# Design review: an antibody Fv against a YciI-like protein

The target is a YciI-like protein from Pseudomonadota.

Target sequence: MKNIFVVILRYIVPIETIDEYRSAHLNFLDHLYTKGVFITSGTQNPRSGGIMLAKAENRSALKTILAEDPFNVHNLAEYQIIEFTPTRYSEKFKAILDETQ

Starting Fv: VH: EVQLQESGPSLVKPSQTLSLTCSVTGDSIRSREWSWIRKFPGNKLEYMGYIFADGSTYYHPSLKSRISITRDTSKNQYYLQLNSVTTEDTATYYCARLNFDYWGQGTSVTVSS VL: DIVLTQSPATLSVTPGDSVSLSCRASQSVGLALHWYQQKSHESPRLLIKYASELESGIPSRFSGSGSGTDFTLSINSVETEDFGMYFCQQDFSPHPTFGGGTKLEIK

The two are predicted to dock like this:
Amino acid sequence: MKNIFVVILRYIVPIETIDEYRSAHLNFLDHLYTKGVFITSGTQNPRSGGIMLAKAENRSALKTILAEDPFNVHNLAEYQIIEFTPTRYSEKFKAILDETQ
Amino acid sequence: EVQLQESGPSLVKPSQTLSLTCSVTGDSIRSREWSWIRKFPGNKLEYMGYIFADGSTYYHPSLKSRISITRDTSKNQYYLQLNSVTTEDTATYYCARLNFDYWGQGTSVTVSS
Amino acid sequence: DIVLTQSPATLSVTPGDSVSLSCRASQSVGLALHWYQQKSHESPRLLIKYASELESGIPSRFSGSGSGTDFTLSINSVETEDFGMYFCQQDFSPHPTFGGGTKLEIK
């Protein structure tokens, strides 16, 4: 069973600049959803950053993937990666944990 | 299967507002991002803007003063309004999903007196 | 804006020929370069995403290569249904831009 990663983005530029790159960032996320890397993602409320839930081989592999995020490439956000081992989960979430990628 | 269909007038007079509707089936507009793109005579494609899943919008800087993209999630539709049109706005208008993997058929709009 | 320059503007070929279409970006777009086909009276159709990834349902005679500023769409053994316009598009910069297109036509 692969570990789960919480990725927390904190915007370090004005929201107007974030909005300029938002479409590129979302396309990056969609690409990785199709590859099974991201489980879910969303904008923080209030809007100060984003959160992504990911499956990856390991922390280093995830860092390499995240280096291609337009928000990262253009230095628009800081990234925090929190790894954890799921020990309790709902029945529907078990299917996500059992997926091979 | 995601399907998009544009509707609206084919002829608009200069200085008027162009209003178009995109009807979406096979996906919820609430859960995704949607765009308007236009193709000018001569095959030049230009994105116009996006409406994001949270309802916020981003517009091409050249259009920002006169464009509005809105949505009605209960009808699964989103809309383009382009104010103060000129003959230079004559184009085929497309709605498309953000990553441009699904496009509408396009609707030809002529701006002419 | 990142300018995408496509060449040639028109390419006349016979069915069965193999062809390559070029897209050059005014600055690096990494791998964020995508290819579309548009036939007469149709909407654009995504062929290749992220320079080289074939979209589901697209024939394997289509392929893409390149990174940074220089990109190529290749068609091995052109078929009659392949004639039409081909556009490249980038989504690396603040807003996407499209190339001017290459028309693939029958000789």

All structures and binding effects here are computed predictions, not laboratory measurements. Numbering is sequential along each chain; HC and LC mark the binder's heavy and light chains, and unprefixed residues are the target's.

## 1. HC N99S and LC D91S

HC N99 in CDR-H3 grazes N27 and D30, while LC D91 in CDR-L3 hydrogen-bonds to N27 and packs against it. Taken together, the mutations appear to favor binding in the model, and become the baseline. HC S99 grazes N27, LC S91 keeps only the packing, and LC Y50 gains a hydrogen bond to the F28 backbone. Smaller side chains may let the helix settle closer, but neither mutation can be credited alone.

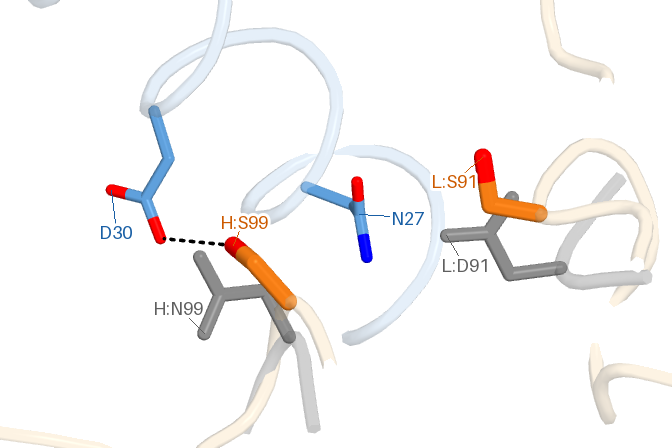
HC N99S and LC D91S near N27 and D30, with old side chains gray, new ones orange and target residues blue. Throughout, dashed lines are the polar contacts of just the one model drawn; some don't hold up in repeat predictions, and the text doesn't count them.

## 2. HC E33Y

HC E33 in CDR-H1 packs against L26. The variant bearing tyrosine is predicted to stick far worse than the baseline. No reliable pose emerges, so crowding by the ring is only a guess.

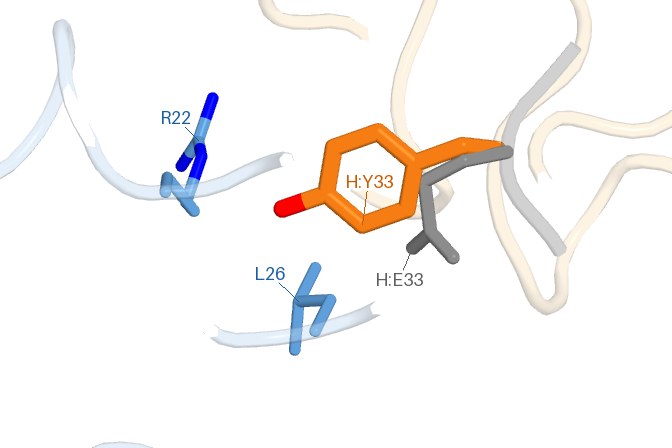
HC E33Y with R22 and L26.

## 3. LC P94I

LC P94 in CDR-L3 rests on E20 and Y21, and its backbone hydrogen-bonds to S23. With isoleucine, the Fv is expected to bind less readily. The packing remains, but that hydrogen bond disappears, as does the one from LC Y50 to F28. Proline's rigidity probably holds the loop in a useful shape.

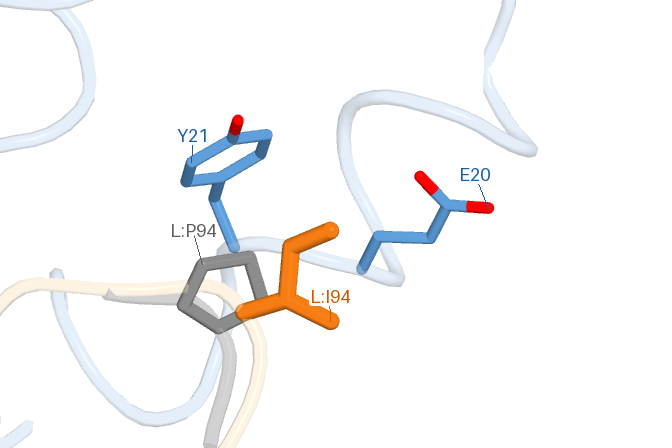
LC P94I with E20 and Y21.

## 4. HC F52A

HC F52 in CDR-H2 lies across R22, S23 and L26. In silico, alanine should lower affinity. It only brushes R22, and HC L98 loses S23. A methyl group seems too small to cover this stretch of helix.

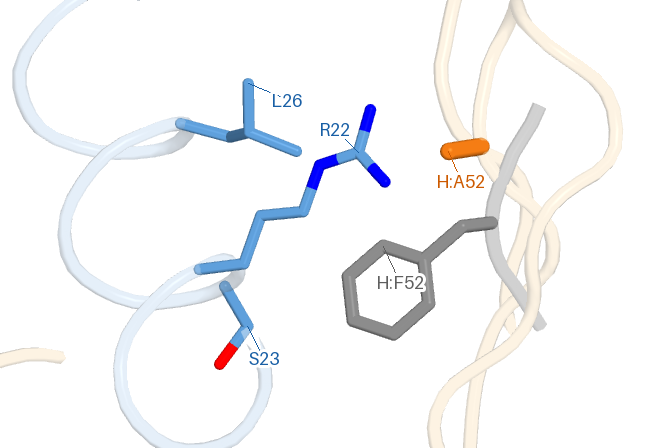
HC F52A with R22, S23 and L26.

## 5. HC L98T and LC Y50F

HC L98 in CDR-H3 packs against S23 and L26. LC Y50 in CDR-L2 lies against H31 and hydrogen-bonds to N27 and the N27 and F28 backbone. As a pair, the mutations appear to strongly disfavor predicted binding. The model finds no dependable pose. Lost leucine bulk, the missing tyrosine hydroxyl or both could be responsible.

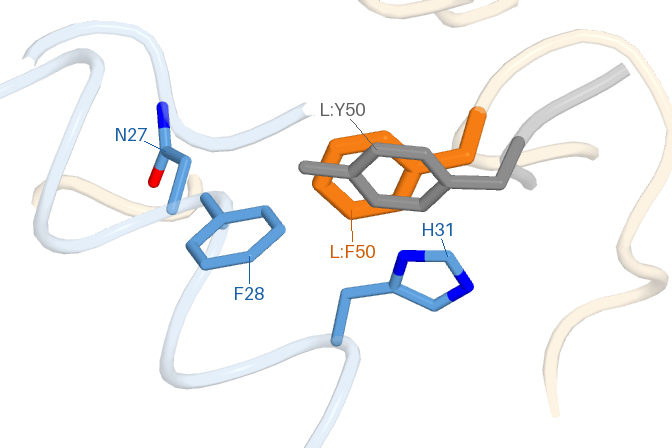
LC Y50F with N27, F28 and H31.

## 6. LC Y50D

LC Y50 spans N27, F28 and H31. The Fv carrying aspartate is predicted to hold the target less well than the baseline. LC D50 packs against H31 and hydrogen-bonds to it, but no longer reaches N27 or F28, and LC E53 loses its own hydrogen bond to H31. The short acid likely covers too little and competes with its neighbor.

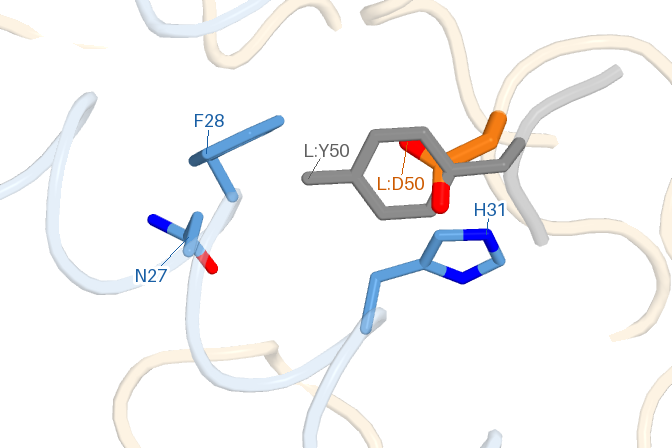
LC Y50D with N27, F28 and H31.

## 7. HC F52I

Isoleucine replaces the ring covering R22, S23 and L26. The Fv now binds less readily in the prediction. HC I52 packs only against R22, which loses its salt bridge to HC D54 and hydrogen bond to HC S56. New contacts from HC Y50 and LC K49 do not compensate. Hydrophobicity alone seems insufficient without the broad, flat ring.

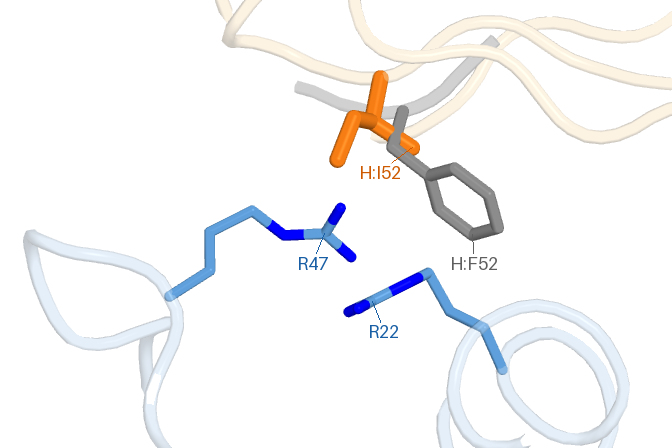
HC F52I with R22 and R47, the old binder overlaid on the new pose.

## 8. LC H34N

LC H34 in CDR-L1 makes only glancing contact with N27. Computationally, asparagine should leave affinity about unchanged. It has no consistent target contact, and LC Y50 loses its bond to the N27 backbone. The histidine probably contributes little, and the baseline stays.

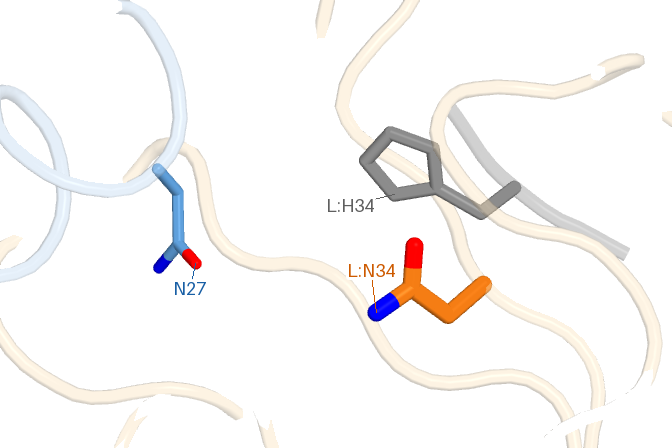
LC H34N with N27.

## 9. LC S93N

LC S93 in CDR-L3 just reaches A24. On its own, asparagine appears binding-neutral in the model and is not kept. It hydrogen-bonds to H74, while HC Y58 picks up D19 and HC F52 loses S23. The new bond may merely replace one to water.

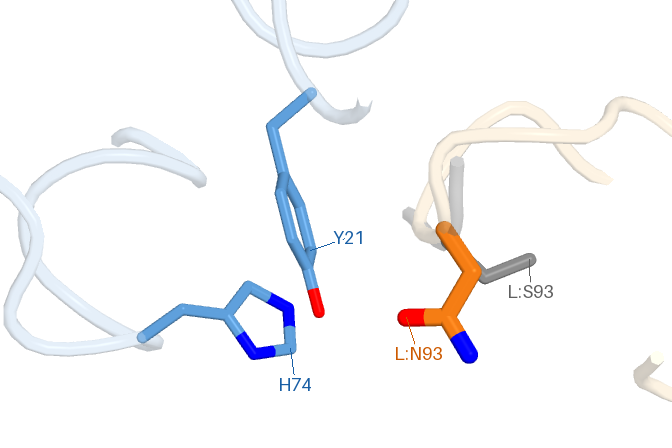
LC S93N with Y21 and H74.

## 10. HC S56Y

HC S56 in CDR-H2 hydrogen-bonds to R22. The variant bearing tyrosine is predicted to stick better and becomes the baseline. The ring packs against D19 and R22, and HC L98 regains contact with N27. Aromatic faces suit arginine's long chain and flat charged tip, and this coverage likely outweighs the lost hydrogen bond.

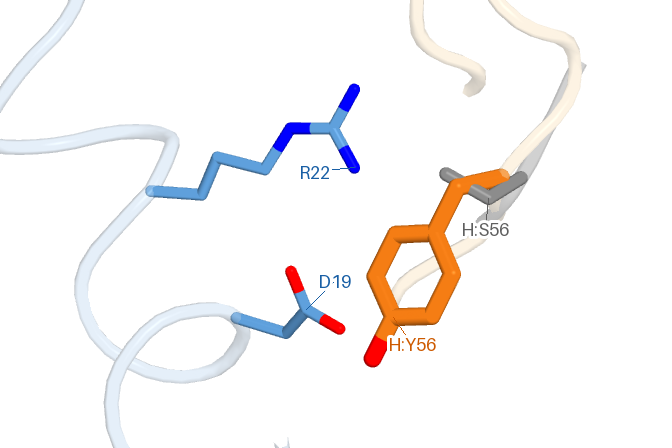
HC S56Y with D19 and R22.

## 11. LC Y50W

LC Y50 hydrogen-bonds to N27 and F28 and leans on H31. With tryptophan, the Fv is expected to bind about as before, so tyrosine stays. The indole packs against the same residues and hydrogen-bonds to H31. Given the aspartate result, a large aromatic group seems more important than the exact hydrogen-bond partners.

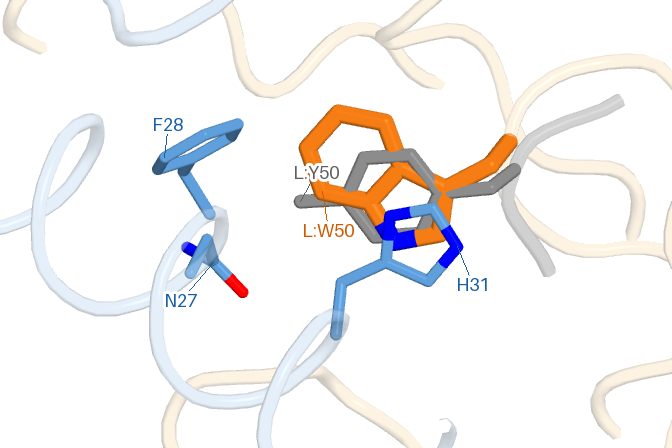
LC Y50W with N27, F28 and H31.

## 12. LC E53D

LC E53 in CDR-L2 forms a salt bridge with K35, and both packs against and hydrogen-bonds to H31. In silico, aspartate should raise affinity, and it joins the baseline. The contacts are unchanged and do not explain the gain. A shorter acid may give up less flexibility on binding.

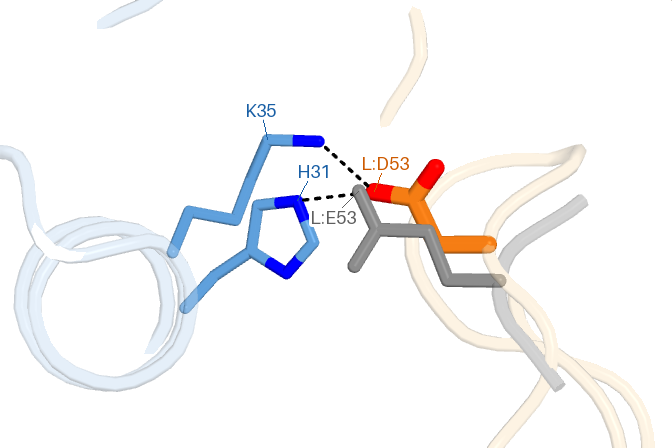
LC E53D with H31 and K35.

## 13. LC F92L

LC F92 in CDR-L3 packs against V73 and H74. Taken alone, leucine appears to favor modelled binding and is carried forward. It packs against P70 and V73, and its backbone hydrogen-bonds to H74. The LC L31 backbone gains a hydrogen bond to E68, although HC R32 loses its salt bridge to D30. The smaller side chain probably lets the light chain sit closer to this patch.

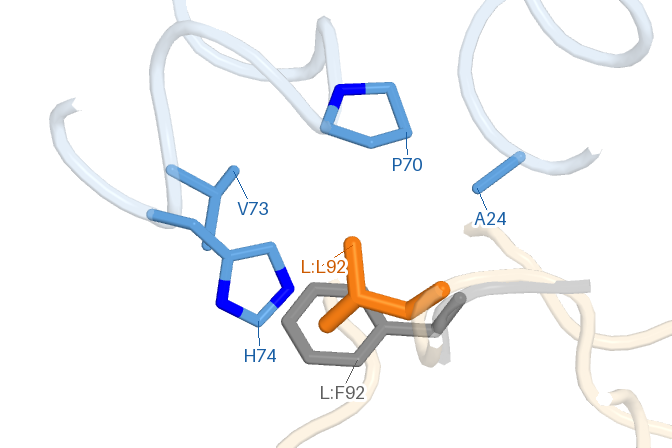
LC F92L with A24, P70, V73 and H74.

## 14. HC L98T

HC L98 now covers S23, L26 and N27. The Fv bearing threonine is predicted to stick worse than the baseline. HC T98 only skims S23; LC Y50 and LC S91 lose contacts with N27, and LC P94 its bond to S23. The HC R32 bridge to D30 returns without rescuing the variant. Leucine's bulk seems to support both chains, so its loss may account for part of variant 5.

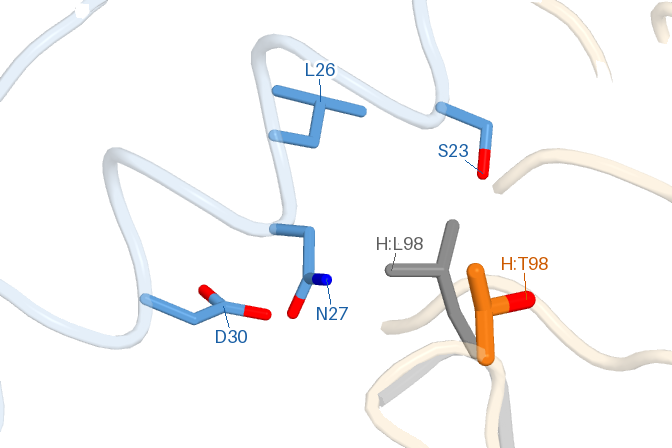
HC L98T with S23, L26, N27 and D30.

## 15. HC F52D

Aspartate replaces the phenyl ring lying over R22, S23 and L26. The Fv is now expected to bind far less readily. HC D52 forms a salt bridge with R22, but the ring's packing vanishes and HC Y56, HC Y58 and HC L98 all lose contacts. D30 gains bridges to HC R32 and LC K49, yet also nears the like-charged HC D101. As with alanine and isoleucine, lost aromatic coverage is the likely problem, perhaps compounded by burying a charge.

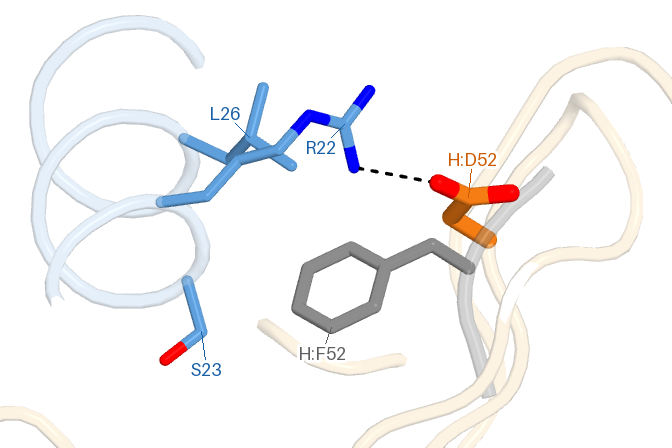
HC F52D with R22, S23 and L26.

## 16. HC R30S and LC L31T

HC R30 in CDR-H1 has no lasting target contact, while LC L31 in CDR-L1 hydrogen-bonds to E68 through its backbone. Computationally, the pair should not appreciably alter affinity, and is not kept. HC S30 also lacks steady contact, and LC T31 hydrogen-bonds to and packs against E68. One polar link probably just replaces another.

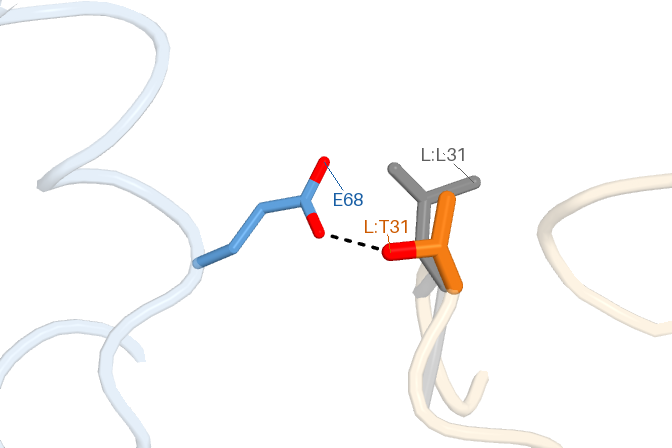
LC L31T with E68.

## 17. LC L31T

Here only LC L31, with its backbone bond to E68, is mutated. By itself, threonine appears binding-neutral in the prediction, and the baseline stays. It again hydrogen-bonds to E68, and the LC Y50 bond to N27 moves to that residue's backbone. The matching outcome suggests that HC R30S also does little.

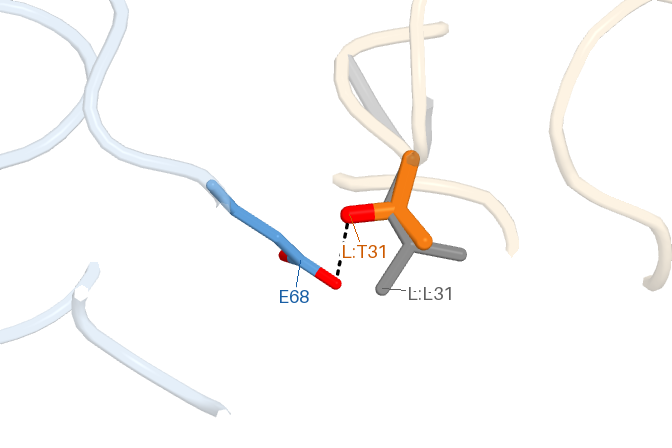
LC L31T with E68.

## The resulting design

The best design is variant 13, carrying HC S56Y, HC N99S, LC E53D, LC D91S and LC F92L. It is predicted to bind far better than the starting Fv, with a confidently modelled interface.

Final Fv: VH: EVQLQESGPSLVKPSQTLSLTCSVTGDSIRSREWSWIRKFPGNKLEYMGYIFADGYTYYHPSLKSRISITRDTSKNQYYLQLNSVTTEDTATYYCARLSFDYWGQGTSVTVSS VL: DIVLTQSPATLSVTPGDSVSLSCRASQSVGLALHWYQQKSHESPRLLIKYASDLESGIPSRFSGSGSGTDFTLSINSVETEDFGMYFCQQSLSPHPTFGGGTKLEIK

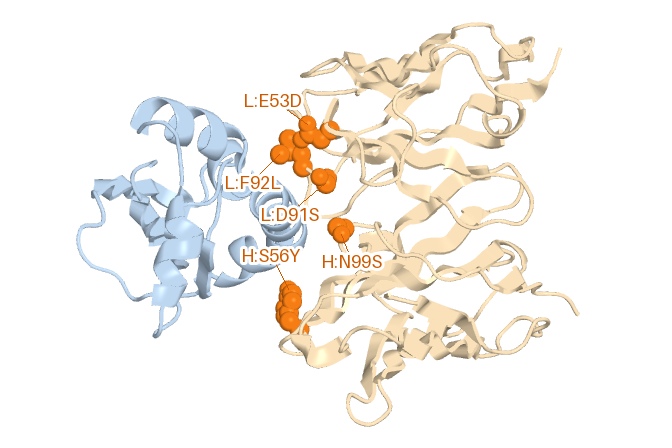
The final complex, with the target pale blue, the binder pale orange and side chains that differ from the start as orange spheres.

## What the target wants

The predictions favor broad packing along the helical surface from D19 to K35. That means aromatic rings at HC 52 and HC 56 around R22, leucine at HC 98 over S23, L26 and N27, and tyrosine or tryptophan at LC 50 against H31. Proline is preferred at LC 94, and leucine over phenylalanine at LC 92, facing P70 and V73.

Acids flank this packing: HC D54 pairs with R22, and aspartate is favored over glutamate at LC 53, beside H31 and K35. Serines at HC 99 and LC 91 are supported only as a pair. HC 30, LC 31, LC 34 and LC 93 tolerate the substitutions tried.

The predictions argue against tyrosine at HC 33, shrinking HC L98, and trading the rings at HC 52 or LC 50 for short acids. In these variants, a new salt bridge or hydrogen bond does not repay the loss of central packing.